The target is an integron-associated effector binding protein domain-containing protein from Tumebacillus, and the sequence used may represent a single domain. Its binding site comprises a set of β-strands, the adjoining loops and a strand near the C-terminus.

Target sequence: MNSSIDFSLFAGQIVNSVEFDNLSSHLKFSYGALHIECFWRVRTREYILYGKYDAEALPRLRQDLMGCTVTAVLHREFPSDLTVELRDDLYLEVICSSTLSDNWQLTRPDGFYLVASPSGRYTFWEPELKIDIAEDT

Starting design, a 78-residue minibinder: MKLTKAQLERYTEATLAIHSALRKLDRGELTVDDVKDVVAGFGPELADVAEFALDQHRDHMSAEDYEEIKAFIRELAQ

Backbone model:
Amino acid sequence: MNSSIDFSLFAGQIVNSVEFDNLSSHLKFSYGALHIECFWRVRTREYILYGKYDAEALPRLRQDLMGCTVTAVLHREFPSDLTVELRDDLYLEVICSSTLSDNWQLTRPDGFYLVASPSGRYTFWEPELKIDIAEDT
Amino acid sequence: MKLTKAQLERYTEATLAIHSALRKLDRGELTVDDVKDVVAGFGPELADVAEFALDQHRDHMSAEDYEEIKAFIRELAQ
Repeated sequence: MNSSIDFSLFAGQIVNSVEFDNLSSHLKFSYGALHIECFWRVRTREYILYGKYDAEALPRLRQDLMGCTVTAVLHREFPSDLTVELRDDLYLEVICSSTLSDNWQLTRPDGFYLVASPSGRYTFWEPELKIDIAEDT
Repeated sequence: MKLTKAQLERYTEATLAIHSALRKLDRGELTVDDVKDVVAGFGPELADVAEFALDQHRDHMSAEDYEEIKAFIRELAQ
């Protein structure tokens, strides 16, 4: 069962940056960011392509996701797993796998803050800042 | 408020870093001074973001810690 959180503002975002270290991956969108400290995998509708612990997974994540358009974000009520749907049948699945630290965090500059806690539950803070994106001309 | 793409990125990163620091403070993994250091690293431009995040965590800290961090944020913004 999916949560009732509104993710519609993530649709249309572009993945602008994929950075990582030994413990975490950090994705920047054109309007927000996703910080991952738990297990993740990349799949299509038919195959799992790779996951966090596969050889060369992090360079591959960057190669596959950079410049992609986010088409949807799906959030499971429990466990608090997150699916980022990308254009052309590509899914990043973020799977709660820790009882000791936060699993992942999703943020927007308007104050949207969603964290998957160690238990696999979540805490959500509603956006309250009114921010308009300046147009490029 | 209208923000450029670069400013949006800074706001997003500040929101993440400050919320994370406040969660770690609640868990005893950081001190109040560590939280102040994180906030100071983003500078006065992001003071409103910092205060907004702090207020969301008020029920997860002592009144003394809350007022100390809030005073620091407001002093930074001057």

All structures and outcomes described here are computed predictions, untested by experiment.

Initially, binder Met1 and Leu3 pair with the backbone of target Asp132 and Ala134. The binder's first helix crosses the site, with Glu9 and Glu13 beside target Lys28, and Arg23 and Arg27 beside target Asp102. Its third helix contributes Phe52 and Gln56. Each candidate is made from, and compared with, the working design, meaning the best so far.

Swap in E13S/Q56S and the design ends up a weaker predicted binder. Binder Glu13 hydrogen-bonds to target His26 and lies against target Lys28, whereas Ser13 makes no lasting contact, and the salt bridge from binder Glu9 to Lys28 also disappears. Binder Ser56 still touches target Trp125, as glutamine does. The contacts suggest that serine is too short at position 13, although neither substitution is tested alone.

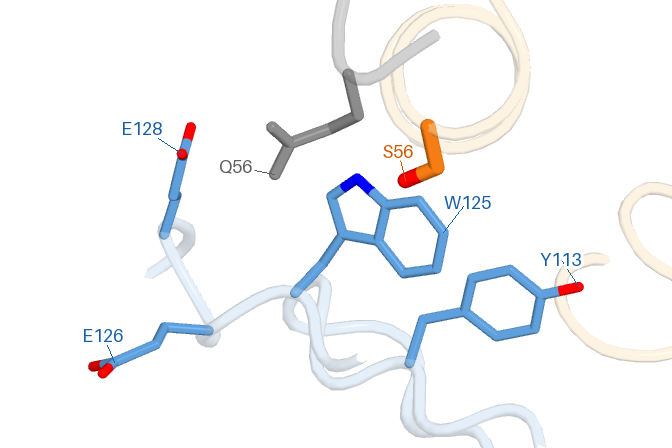
Q56S near target Trp125 and Glu128, with the old side chain gray, the new one orange and target residues blue. Dashes in these pictures mark polar contacts in a single prediction; the text follows the consensus of the predictions, so the two can differ.

With S20R/F52R, the binder is expected to bind more tightly. In the first helix, Ser20 hydrogen-bonds to target Gln105; Arg20 instead rests against target His35 and Gln105 and forms a salt bridge with Glu37. Binder position 52 trades contact with target Gly111 for Leu129 while staying beside Glu128. Both arginines bring positive charge to acidic surroundings, so either may help. This candidate becomes the working design.

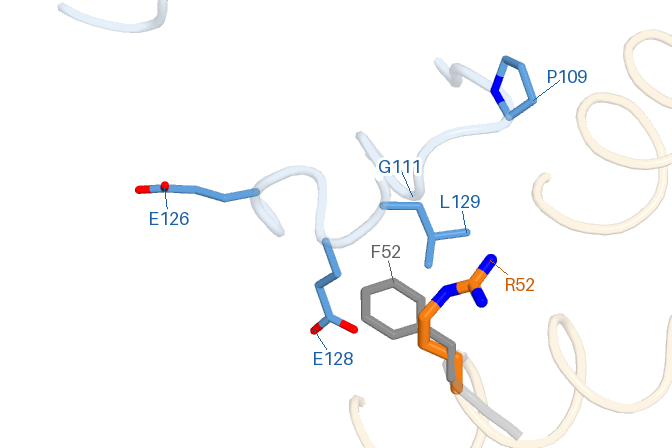
F52R beside target Gly111, Glu128 and Leu129.

Predicted affinity after T12W stands far below that of the working design. Binder Thr12, in the first helix, sits against target Gly32 and Ala33, and with tryptophan the binder cannot be placed reliably. The helix probably runs too close to the target backbone here to admit an indole ring.

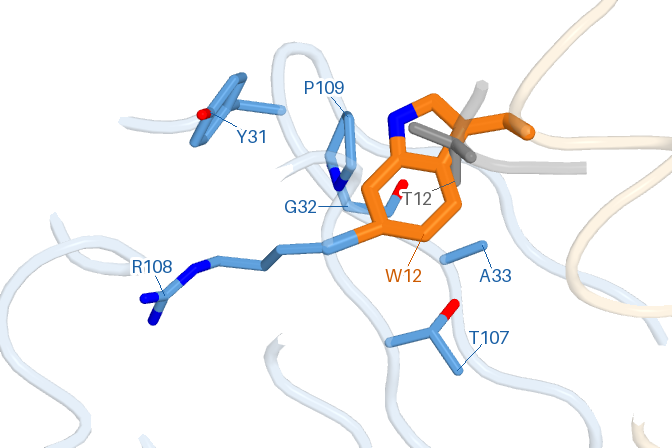
T12W beside target Gly32, Ala33 and Pro109.

For the K2L/R52K variant, the modelled interface binds worse. Binder Lys2, in the N-terminal strand, only grazes target Asp132, while Leu2 contacts both Asp132 and Ala134. Binder Lys52 forms a salt bridge with target Glu128 but gives up arginine's contact with Leu129. Elsewhere, binder Gln56 gains a hydrogen bond to the target Gly111 backbone, and binder Glu13 leaves target His26. The losses may outweigh the gains.

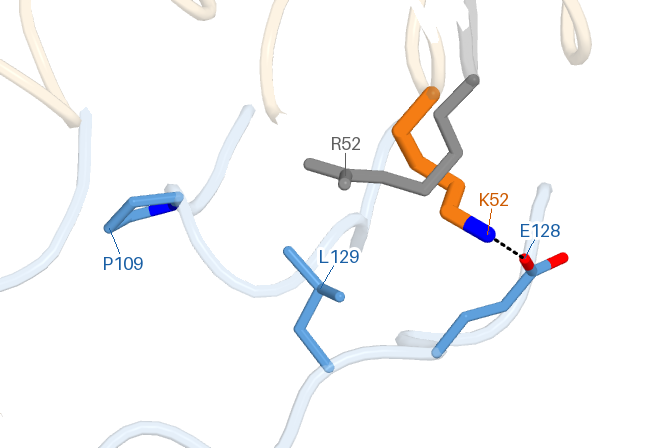
R52K beside target Pro109, Glu128 and Leu129.

Swap in K2R/R23I and predicted binding ends up much like that of the working design, which is retained. Binder Arg2 settles against target Asp132. Binder Ile23 loses arginine's salt bridge to target Asp102, keeps Tyr113 and Val115, and adds Trp125, while binder Leu16 and Arg20 leave target His35. New nonpolar contact may offset the missing charge pair.

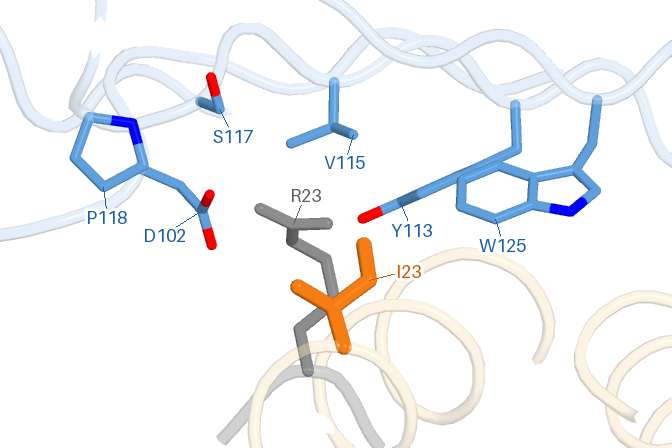
R23I among target Asp102, Tyr113, Val115 and Trp125.

With L3M/T15W, the binder is expected to bind about as tightly. Binder Met3 reproduces leucine's strand pairing and contact with target Ile131. Binder Thr15 scarcely reaches target Thr107 and Arg108, whereas Trp15 lies against Thr107 and Gly111 and hydrogen-bonds to the latter's backbone. The added contacts bring no evident benefit, and neither substitution is kept.

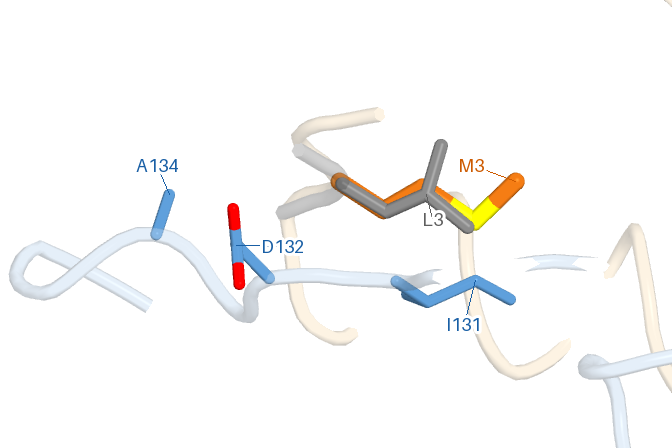
L3M beside target Ile131, Asp132 and Ala134.

Computed affinity after M1S/Q56K stands above that of the working design. Binder Lys56 preserves glutamine's contact with target Trp125 and adds a salt bridge to Glu128. Binder Ser1 keeps the backbone hydrogen bond to target Asp132 but loses one that Met1 makes to target Lys130. The new charge pair is the likelier source of the gain, and both substitutions are carried forward.

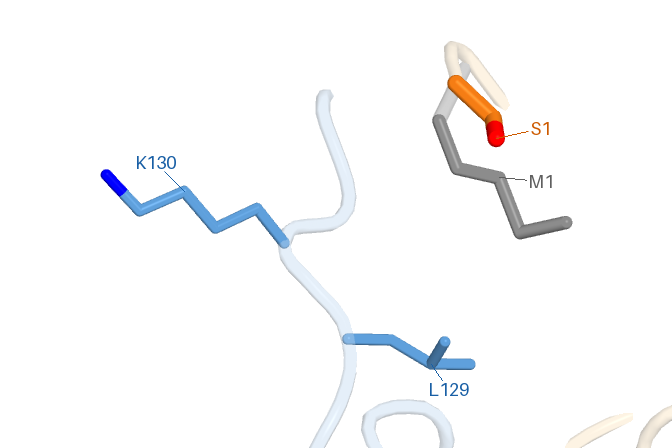
M1S beside target Leu129 and Lys130.

For the E13M/H57I variant, the interface is predicted to bind far worse. Binder Met13 still touches target His26 and Lys28 but lacks glutamate's charge and its hydrogen bond to His26. In the third helix, Ile57 keeps histidine's contact with target Trp125 and adds Tyr113. Several other contacts rearrange, with binder Tyr11 leaving target Pro109. Lost polarity at position 13 is a plausible cause, though Ile57 may contribute.

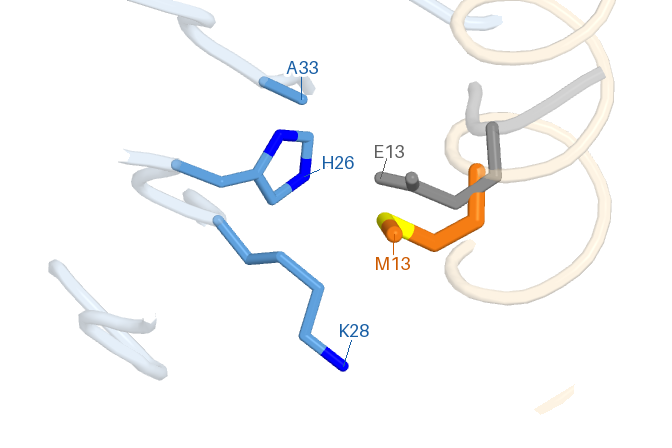
E13M beside target His26, Lys28 and Ala33.

Swap in S1D/E13Y and the design ends up a much weaker binder in the prediction. Binder Asp1 maintains serine's backbone bond to target Asp132. Binder Tyr13 touches target His26 without hydrogen-bonding to it, and target Lys28 loses both its contact with this position and its salt bridge to binder Glu9. An aromatic ring seems a poor replacement for the carboxylate, although the added charge at position 1 could also matter.

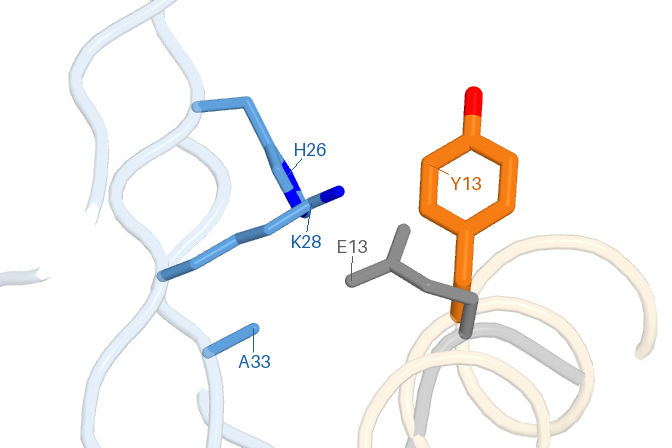
E13Y beside target His26, Lys28 and Ala33.

With L3I/R23E, the binder is expected to bind less tightly. Binder Ile3 makes the same contacts as leucine. Binder Glu23 stays against target Tyr113 and Val115 and hydrogen-bonds to the tyrosine, but puts a negative charge beside target Asp102, arginine's salt-bridge partner. Repulsion would explain why this candidate suffers while the one with neutral Ile23 does not.

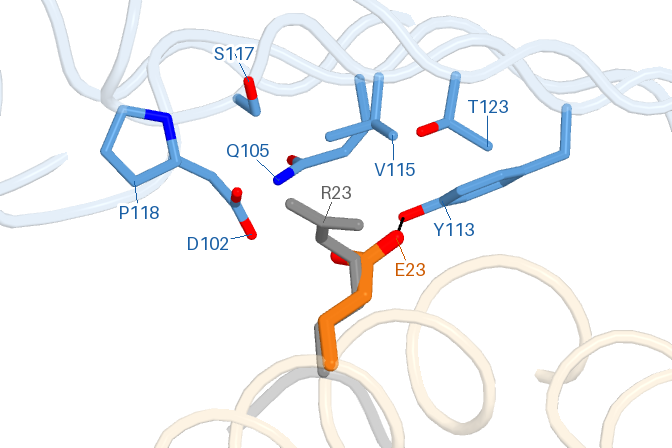
R23E among target Asp102, Tyr113 and Val115.

Modelled affinity after E13D/H19W stands far below that of the working design. The shorter binder Asp13 forms a salt bridge with target Lys28 but no longer reaches His26. Further along the helix, Trp19 contacts target Tyr113 and Trp125, as histidine does. Negative charge alone may be insufficient at position 13, or the larger ring may fit poorly at 19.

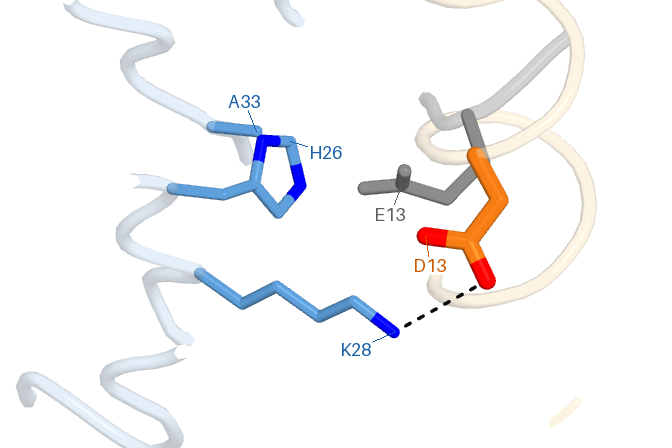
E13D beside target His26, Lys28 and Ala33.

For the S1H/T12W variant, predicted binding is far worse. Binder Ser1 pairs with target Asp132 and binder Thr12 meets target Gly32 and Ala33, but no dependable arrangement emerges for their replacements. Because T12W alone behaves similarly, crowding by tryptophan is probably explanation enough.

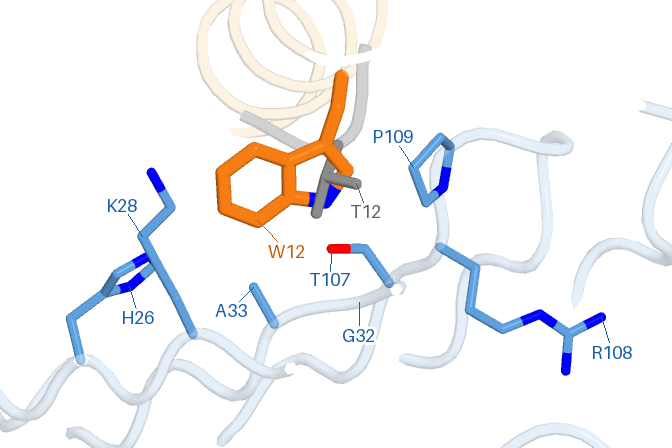
T12W among target Gly32, Ala33, Thr107 and Pro109.

Swap in K2R/E9D and computed binding ends up essentially unchanged. Binder position 2 leaves target Asp132 and merely brushes Glu135, while binder Asp9 retains glutamate's salt bridge to target Lys28, suggesting that a shorter acid suffices there. Binder Ser1 also gains a backbone bond to target Lys130. The candidate is not adopted.

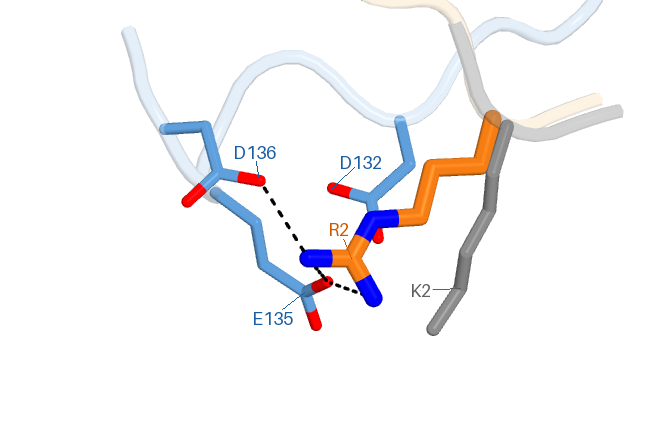
K2R near target Asp132, Glu135 and Asp136.

With K2I, the binder is expected to bind about as tightly, and Lys2 stays. Isoleucine contacts target Ala134 where lysine contacts target Asp132. This single substitution suggests that the side chain at binder position 2 contributes little.

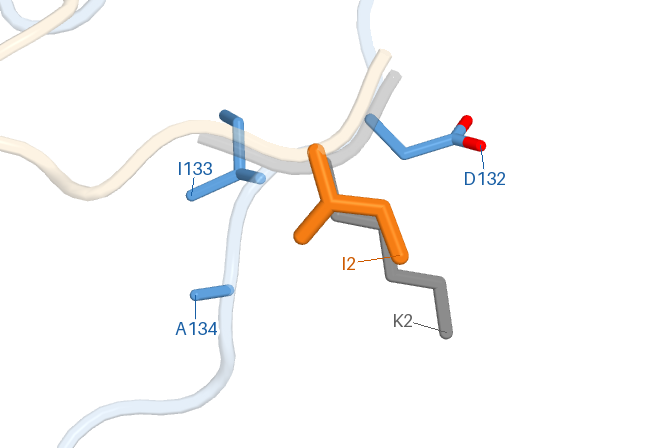
K2I beside target Asp132, Ile133 and Ala134.

Predicted affinity after Y11L/T12L falls far below that of the working design. Binder Leu11 keeps tyrosine's contact with target Pro109. Binder Leu12 retains target Gly32 but exchanges Ala33 for Arg108 and Pro109, while binder Glu9 and Glu13 lose their bonds to target Lys28 and His26, respectively. Extra bulk at position 12 may displace the helix, though removing the tyrosine could also be costly.

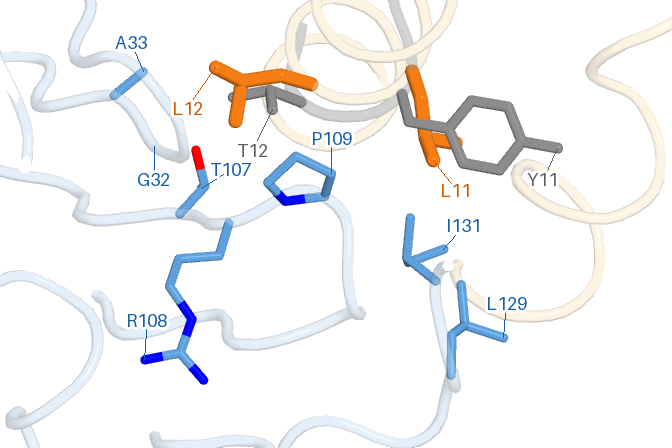
Y11L/T12L near target Gly32, Ala33, Arg108 and Pro109.

For the L3Y/T12N variant, the modelled interface binds far worse. Binder Tyr3 still touches target Ile131 but loses the backbone bond to Asp132. Binder Asn12 leaves target Ala33 and hydrogen-bonds to the backbone of Phe29 and Gly32, while binder Glu13 gives up target His26 and forms a salt bridge with Lys28. The new polar bonds apparently fail to make up for those disrupted.

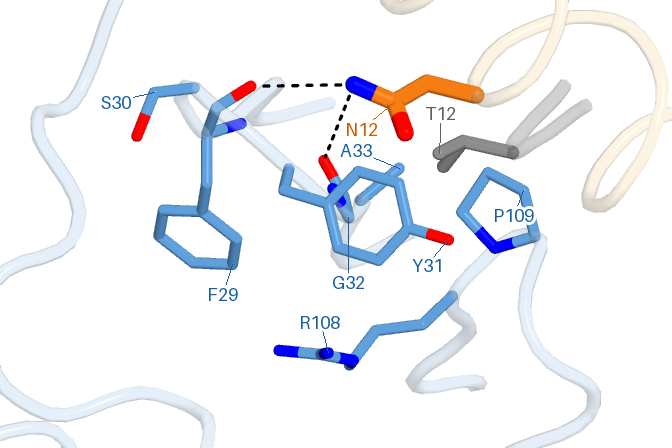
T12N beside target Phe29, Gly32, Ala33 and Pro109.

Swap in T12V and predicted binding ends up about level with the working design, so Thr12 remains. Binder Val12 contacts target Tyr31, Gly32 and Pro109 rather than Gly32 and Ala33. The binder shifts, losing the salt bridge to target Lys28 and the hydrogen bond to target His26, while its Lys2, Thr15 and Leu16 find new contacts. Valine is close to threonine in size and shape, which may permit this compensation.

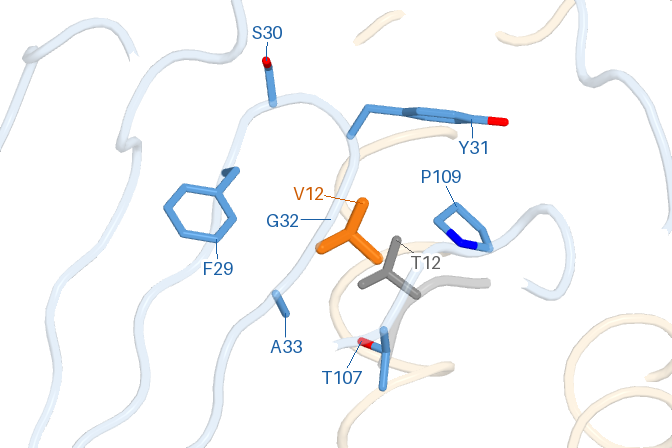
T12V beside target Tyr31, Gly32, Ala33 and Pro109.

With K2H/R27Y, the binder is expected to bind roughly as tightly. Binder His2 only skims target Asp132 and Ala134. In the first helix, Tyr27 replaces arginine's salt bridge to target Asp102 with a hydrogen bond and also rests against Pro118. The exchange appears even, and the working design is unchanged.

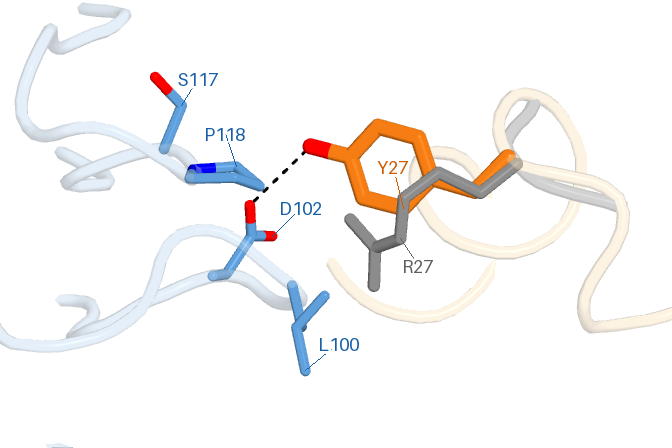
R27Y near target Leu100, Asp102 and Pro118.

Computed affinity after S1M stands above that of the working design, and the reversion is kept. Binder Met1 makes backbone hydrogen bonds to target Lys130 and Asp132, where Ser1 bonds only to Asp132. Methionine may steady the end of the strand, but the extra bond is an incomplete explanation, since it also appears in K2R/E9D without a gain.

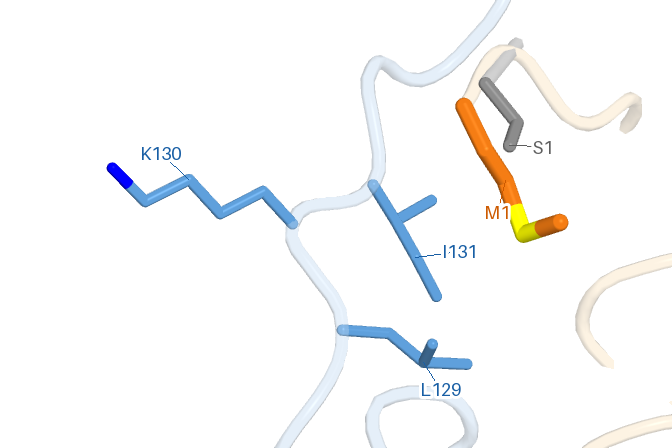
S1M beside target Leu129, Lys130 and Ile131.

The best design overall carries S20R/F52R/Q56K. It has a confidently modelled interface and is predicted to bind far better than the starting design. Only Q56K separates it from the S20R/F52R candidate, which isolates Lys56 as a predicted improvement.

Final sequence: MKLTKAQLERYTEATLAIHRALRKLDRGELTVDDVKDVVAGFGPELADVAERALDKHRDHMSAEDYEEIKAFIRELAQ

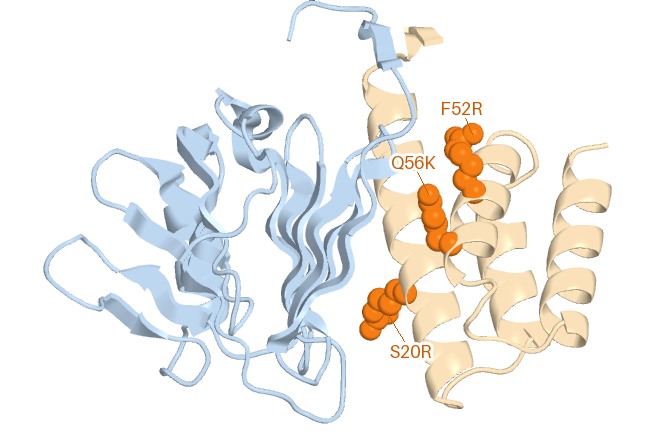
The final complex, with the target pale blue, the binder pale orange and the S20R/F52R/Q56K side chains as orange spheres.

Against this target, the predictions favor a binder strand that pairs with the backbone of target Lys130, Asp132 and Ala134, with methionine preferred to serine at binder position 1 and leucine or a similar side chain at 3. In the binder's first helix, Leu8, Tyr11, Leu16 and His19 supply packing, although none is varied alone. An acid at binder position 9 suits target Lys28, and glutamate at 13 has the reach and polarity for target His26. Long, positively charged side chains are favored opposite the target's acids: binder Arg20 at Glu37, binder Arg23 and Arg27 at Asp102, and binder Arg52 and Lys56 at Glu128. Binder position 2 accepts several residues, and Ile23 and Tyr27 appear tolerable.

The predictions favor keeping binder position 12 small and β-branched, as threonine or valine, and strongly disfavor tryptophan there. On the evidence of paired substitutions, they also argue against leucine or asparagine at that position, replacing binder Glu13, and placing a negative charge beside target Asp102.